Design review of a minibinder against a metal/formaldehyde-sensitive transcriptional repressor

The target was a metal/formaldehyde-sensitive transcriptional repressor.

Target sequence: MPHSPHEKKRALARVRRLRGQCDALERALQAGADCAPVLQQIAAIRGAVNGLMSQVLEAHIREDFGHAAASDAQRAERVQDLLGLVRSYLK

Starting binder: DEELRELIEEFKNLMEDVLDFIAAFISAPEDGDSEEKREEFREFMERHSAQQEEVLRRIEELLA

Structure prediction before any mutation:
Amino acid sequence: MPHSPHEKKRALARVRRLRGQCDALERALQAGADCAPVLQQIAAIRGAVNGLMSQVLEAHIREDFGHAAASDAQRAERVQDLLGLVRSYLK
Amino acid sequence: DEELRELIEEFKNLMEDVLDFIAAFISAPEDGDSEEKREEFREFMERHSAQQEEVLRRIEELLA
Repeated sequence: MPHSPHEKKRALARVRRLRGQCDALERALQAGADCAPVLQQIAAIRGAVNGLMSQVLEAHIREDFGHAAASDAQRAERVQDLLGLVRSYLK
Repeated sequence: DEELRELIEEFKNLMEDVLDFIAAFISAPEDGDSEEKREEFREFMERHSAQQEEVLRRIEELLA
């Protein structure tokens, strides 16, 4: 992912949208919104941010293995271990 | 409640820190330090996950 200008642009667009969601959360707090809607916004932001982190790391790992031309079963297991760690944020 | 408001603002700041990190990671110059970049990403994720979980836990405790 980090090596493709197209993919960088898409990921940065997602970053911008999430910054907007953080701004909306702040505005809701300032307006005195009820706890339930605020908690829903928090959950949505957390899930989207964690999902973006996982996507960016996964893309980076895939590009590395493609460039290295080293298809090692041990490397595949390391990638799965890293992805498992990232996925724990989604719980 | 003032404590709840402070915790939610801390959550917002943590998310913005993640977004800043992701933007910097994506924008970093392409060079030969791929392993270093992956390690940096992993370390950030582990630290941030712990901070995020602690803040969310405290928010849930206040609302219980």

All structures and binding effects here were model predictions, and experiments might show otherwise.

1. Incorporating Phe11Trp/Leu19Ala was predicted to reduce affinity relative to the starting binder, the first baseline. Trp11 reached the same target residues as phenylalanine, while the short Ala19 lost the target's Val15. Thinner hydrophobic packing was a plausible cause, though either swap could have contributed.

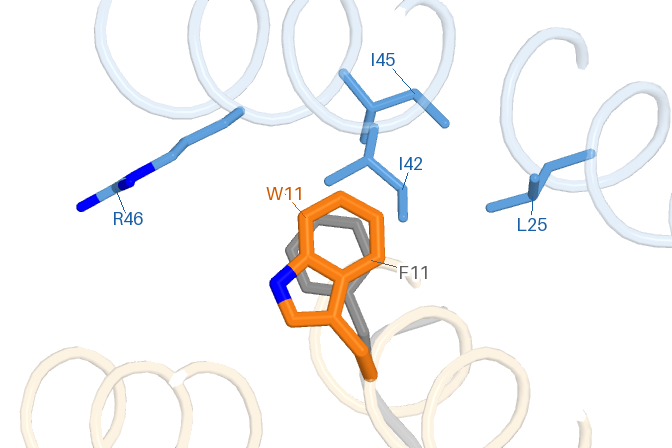
Phe11Trp beside target Leu25, Ile42, Ile45 and Arg46, with the old side chain gray, the new one orange and target residues blue. Throughout, dashed lines are the polar contacts of just the one model drawn; only those that persist from model to model count as bonds in the text.

2. Per the model, Phe41Pro/Met45Gln probably left recognition of the target intact. Pro41 kept target Leu57 but lost Met53 and Val56, and Gln45 moved to target Tyr89. Proline usually strains a helix, so the tolerance was unexpected; a new contact from binder Phe21 to target Met53 may have compensated.

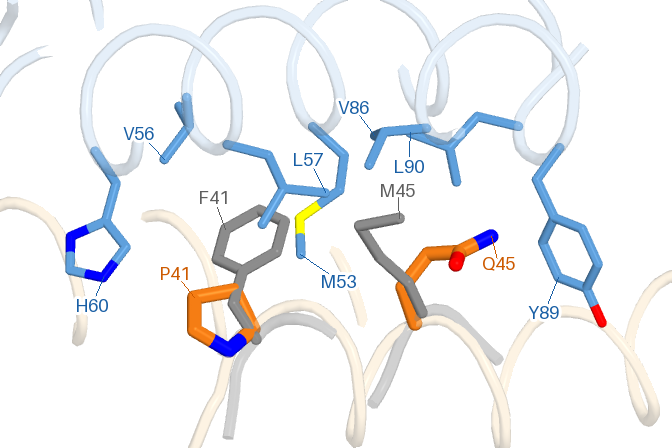
Phe41Pro/Met45Gln near target Met53, Val56, Leu57 and Tyr89.

3. The predicted binding verdict on Leu19Pro/Glu46His: greatly worsened. The mutant could not be placed reliably on the target. Leu19 had rested against target Val15, Leu18 and Arg19, whereas Glu46 had been peripheral, so a proline disrupting the first helix was the likelier cause.

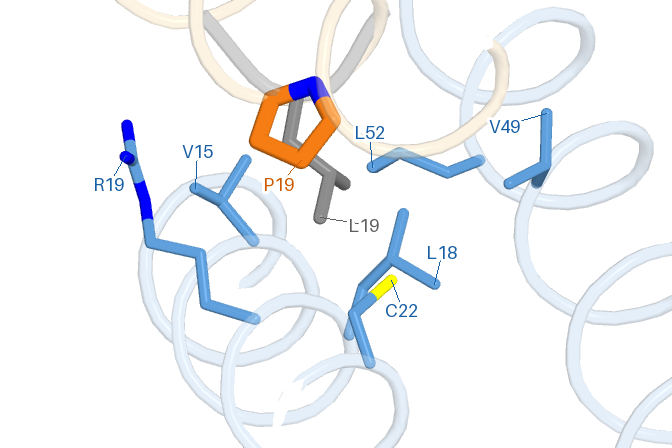
Leu19Pro with target Val15, Leu18 and Arg19.

4. The modeled complex suggested that Glu16Met/Arg38Met did not appreciably change binding. Met16 removed a negative charge near target Asp23 and reached Arg19. Met38 gave up the salt bridge to target Asp64 but gained Leu57 and Leu82, so gains and losses may have canceled.

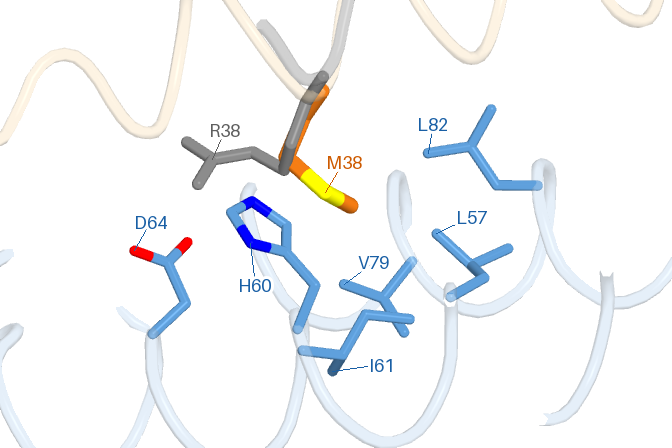
Arg38Met among target Leu57, His60, Ile61, Asp64 and Leu82.

5. The computed interaction between the target and the Phe11Trp/Gln52Asn mutant suffered. Asn52, one carbon shorter than glutamine, lost the hydrogen bond to target Arg46. Trp11 again found no new partners, and binder Met15 lost target Ile45. Tryptophan had now appeared in two weaker mutants, though never alone.

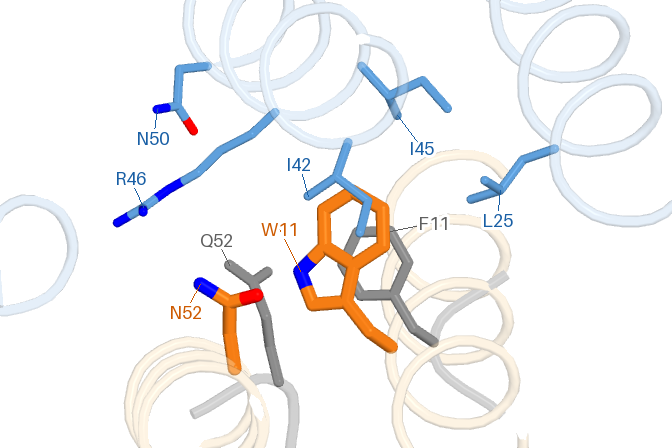
Phe11Trp/Gln52Asn around target Ile42, Ile45, Arg46 and Asn50.

6. Incorporating Glu16Leu/Ile59Met was not expected to alter affinity. Leu16 lay against target Arg19 and Cys22 without the like charge near Asp23, while Met59 only grazed the target. As in mutant 4, removing the acid brought no net gain.

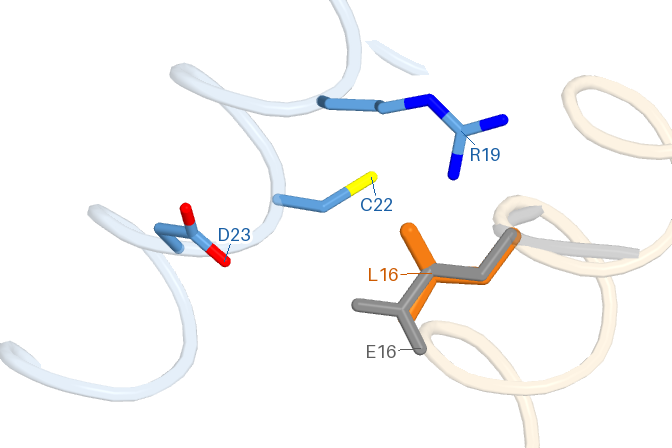
Glu16Leu next to target Arg19, Cys22 and Asp23.

7. Per the model, Leu19Gln/Ile59Leu probably impaired recognition severely. No dependable bound structure emerged. Because the swap at 59 was conservative and at the interface's edge, suspicion fell on the polar amide introduced opposite target Val15 and Leu18.

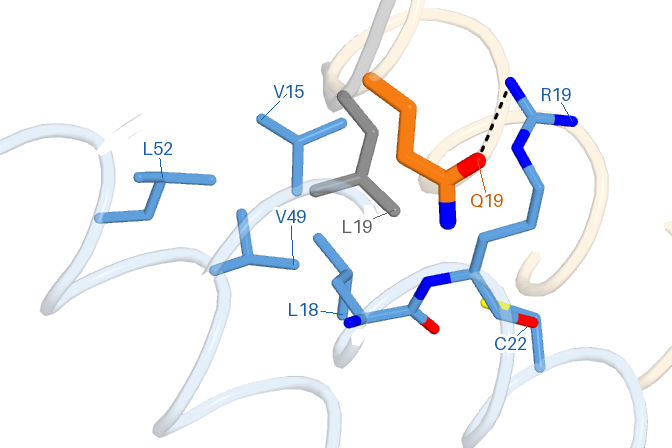
Leu19Gln with target Val15, Leu18, Arg19 and Val49.

8. For Leu19Glu/Ile26Val, the computed verdict was much worse binding, again without a trustworthy complex. Burying a charge at 19 would be costly, and valine may also have thinned the packing that Ile26 had made with target Lys8, Ala11, Leu12 and Val56.

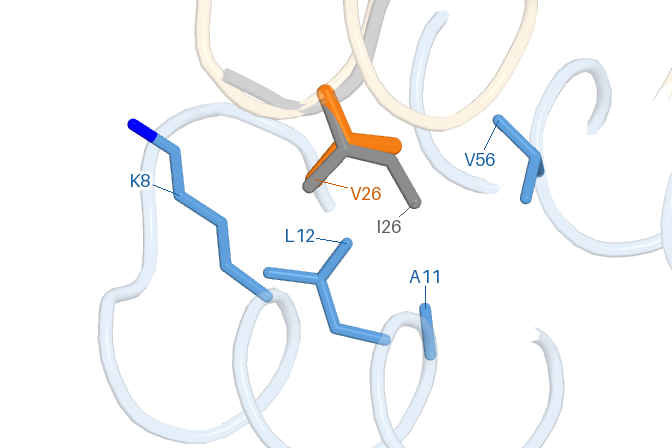
Ile26Val laid onto the earlier design's pose, with target Lys8, Ala11, Leu12 and Val56.

9. Modeling suggested that Glu9Leu/Glu30Leu bound about as well as the baseline. Leu9 traded a like charge near target Glu26 for contact with Leu29, and Leu30, in the binder's loop, merely brushed target Glu63. The apparently better chemistry at 9 yielded no overall benefit.

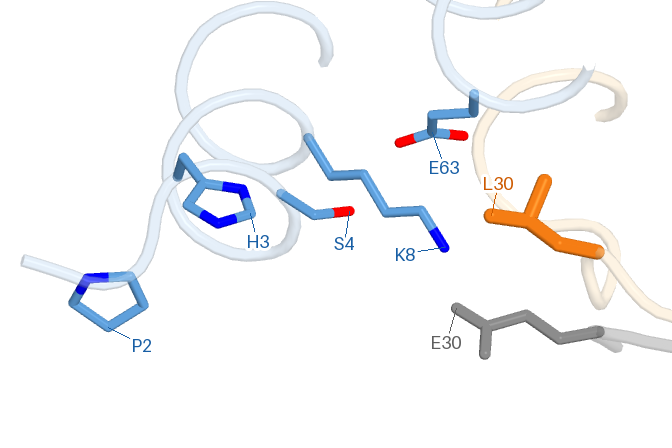
Glu30Leu near target Pro2, His3 and Glu63.

10. The predicted interaction with the Arg42Asn/Ile59Val mutant was essentially unaffected. Asn42 settled against target Leu85, Val59 stayed marginal, and binder Met45 lost target Leu57 and Val86. Neither original side chain had made much contact, which may explain the tolerance.

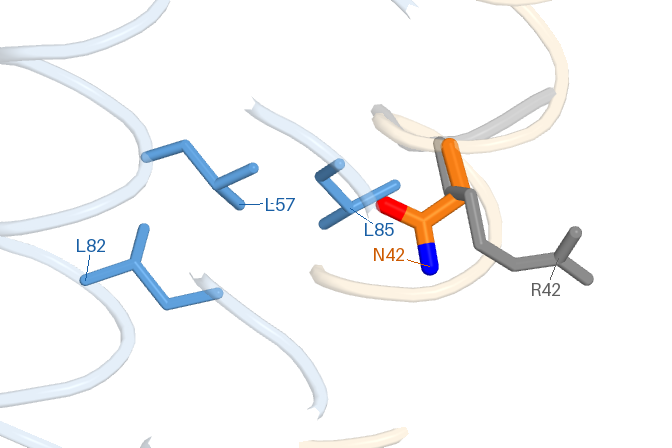
Arg42Asn beside target Leu57, Leu82 and Leu85.

11. Incorporating Val18Ile/Arg38His left predicted affinity about level. Ile18 kept target Val49 but lost Met53, and His38 lay against target Asp81 with no bridge to Asp64. Possibly offsetting this, binder Phe44 reached target Met53 and binder Glu35 paired with target Arg78.

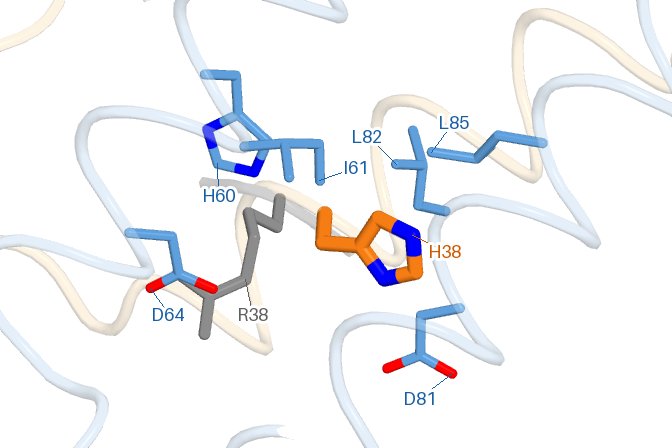
Arg38His among target His60, Ile61, Asp64 and Asp81.

12. Per the model, Leu4Phe/Met45Asn probably enhanced recognition, and this mutant became the baseline. Where Leu4 had only skimmed target Cys35, the larger ring covered Cys35, Val38 and Leu39. Asn45 kept target Met53 and exchanged Leu57 and Val86 for a hydrogen bond to Ser88. Both the fuller hydrophobic coverage and the polar pairing could have helped; their shares were not separated.

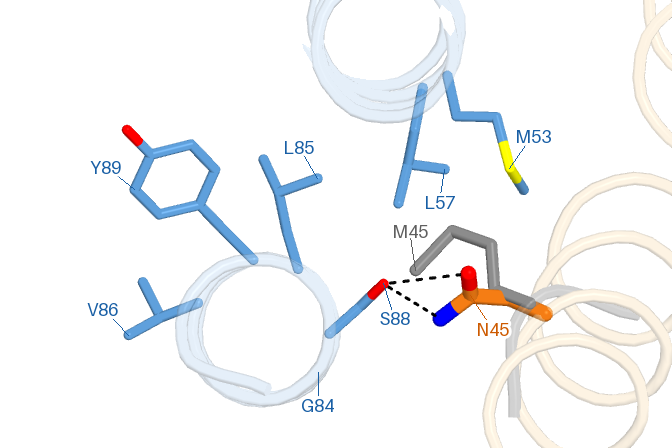
Met45Asn with target Met53, Leu57, Val86 and Ser88.

13. The predicted verdict on Glu30Tyr/Glu53Ser, against the new baseline: worsened. Tyr30 gained packing with target Met1 and His67, but Ser53 lost the salt bridge that binder Glu53 had made to target Lys91. That loss may have outweighed the added loop contacts.

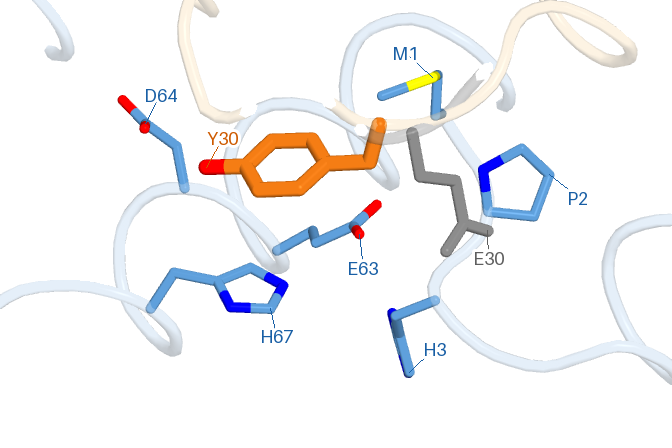
Glu30Tyr near target Met1, Pro2 and His67.

14. The modeled complex suggested that Phe41Trp/Leu56Tyr loosened binding. Trp41 still met target Met53, Val56 and Leu57, and Tyr56 still met target Arg46. Elsewhere, binder Ile22 lost target Val15, and binder Ser34 lost its backbone hydrogen bond to target His60, hinting that the extra bulk disturbed the fit.

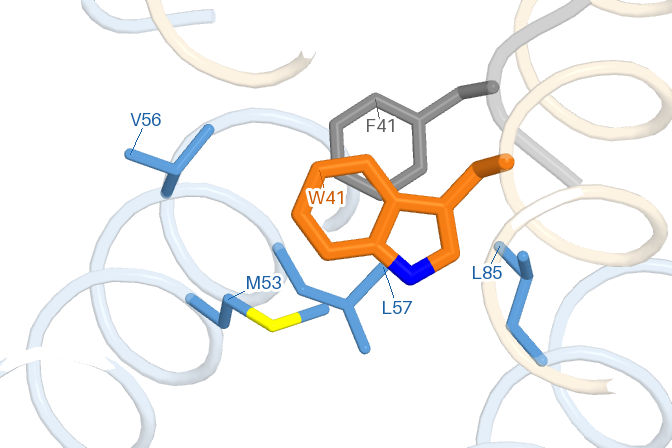
Phe41Trp against target Met53, Val56 and Leu57.

15. The computed interaction with the Phe4Tyr/Leu19Phe mutant suffered greatly. Tyr4 gained target Leu29 but left Val38 and Leu39, perhaps because its hydroxyl suited that nonpolar patch poorly. Phe19 added target Cys22, yet binder Ile8, Phe11 and Glu16 all lost contacts, as though the first helix had been nudged out of place.

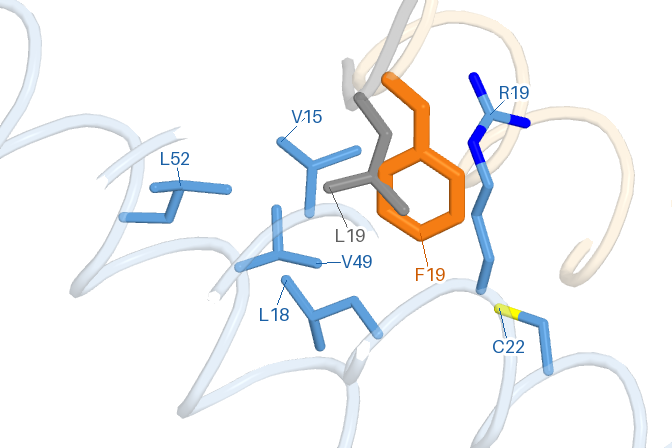
Leu19Phe with target Val15, Leu18, Arg19 and Cys22.

16. Incorporating Phe25Ile/Glu30Ser was predicted to reduce affinity sharply. Ile25 held target Val56 but no longer reached His60, and Ser30 hardly engaged the target. Binder Val18 and Ile22 also lost packing. The missing ring may have mattered, but with other contacts gained, the size of the drop was not well explained.

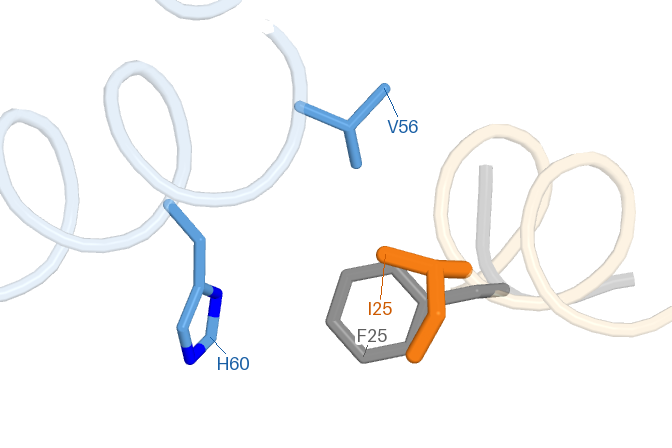
Phe25Ile beside target Val56 and His60.

17. Per the model, Ile8Thr/Ile22Leu probably improved recognition, and both swaps joined the baseline. Thr8 kept target Leu25, Leu29 and Ile42 while releasing Val38. Leu22 kept target Leu52 and Met53 and exchanged Val15 for Val56, and binder Phe44 reached target Met53. Leucine's shape and helix preference offered a possible explanation, although neither swap was tested alone.

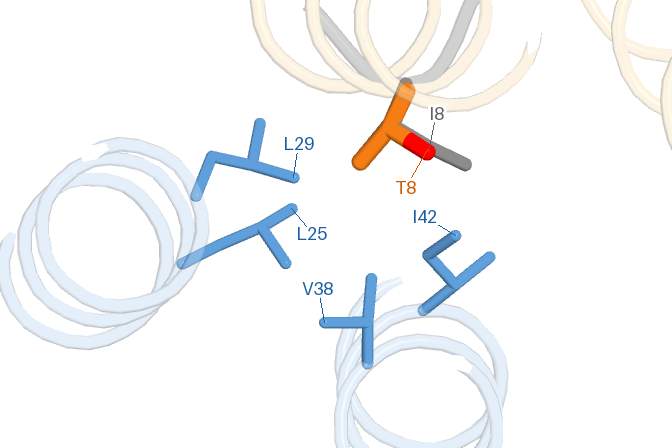
Ile8Thr among target Leu25, Leu29, Val38 and Ile42.

18. For Leu22Ile/Glu30Phe, the computed verdict was worse binding. Ile22 returned from target Val56 to Val15, binder Phe44 lost target Met53, and binder Lys12 lost its salt bridge to target Glu26. Phe30 lay against target Met1, His3 and Glu63. The result fitted a preference for leucine at 22, but the loop swap could also have been responsible.

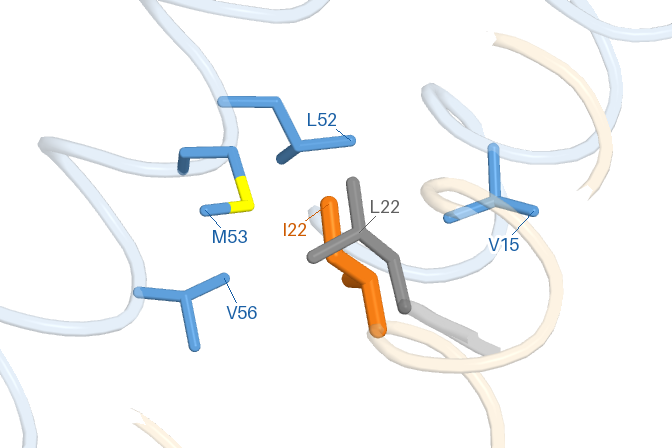
Leu22Ile with target Val15, Leu52, Met53 and Val56.

19. The modeled complex suggested that Lys12Arg/Arg38Leu left binding about the same, and the baseline stood. Arg12 gained target Leu25 but lost the bridge to Glu26. Leu38 kept target His60 while losing bridges to Asp64, Glu77 and Asp81. Those pairings may have been worth little, or were offset by new ones such as binder Glu16 with target Arg19.

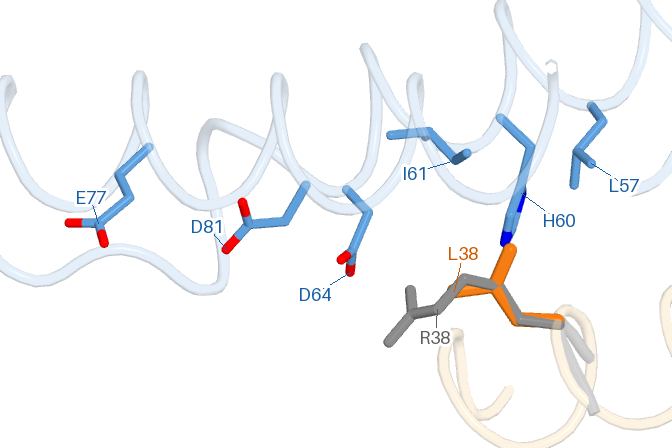
Arg38Leu near target His60, Asp64, Glu77 and Asp81.

The best design was mutant 17, which carried Leu4Phe/Ile8Thr/Ile22Leu/Met45Asn. It was predicted to bind far better than the starting binder, with a confidently modeled interface.

Final binder: DEEFRELTEEFKNLMEDVLDFLAAFISAPEDGDSEEKREEFREFNERHSAQQEEVLRRIEELLA

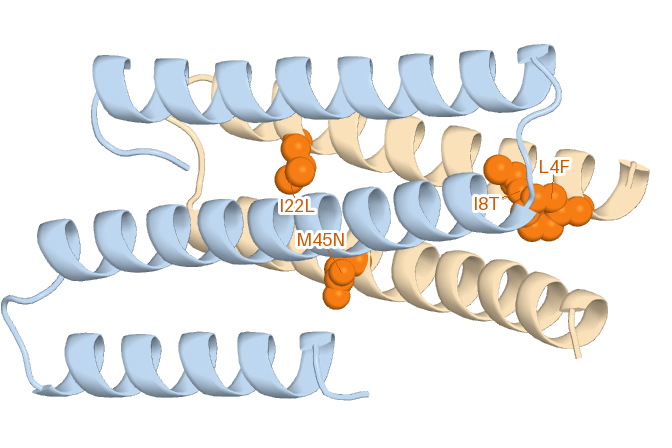
The whole final complex, with the target pale blue, the binder pale orange and side chains that differ from the start as orange spheres.

The predictions favored a largely hydrophobic face along the binder's first helix. Phe4 covered target Cys35, Val38 and Leu39; Phe11, Met15 and Val18 followed the target helix from Ile42 to Met53; Leu19 met target Val15 and Leu18; and Leu22, Phe25 and Ile26 gathered around target Val56. The smaller threonine was accommodated at 8. On the second helix, Phe41 and Phe44 met target Met53, while the amides of Asn45 and Gln52 hydrogen-bonded to target Ser88 and Arg46, respectively.

Because swaps came in pairs, preferences at single positions remained inferences. The strongest was to keep a medium-sized aliphatic side chain at binder position 19, since every mutant replacing that leucine fared worse. The predictions also disfavored mutants with bulkier aromatics at 4, 11, 41 or 56, without the ring at 25, with a shorter amide at 52 or without the acid at 53. Positions 9, 16, 38 and 42 tolerated change, and neither removing like charges nor adding hydrophobic loop contacts produced a predicted gain.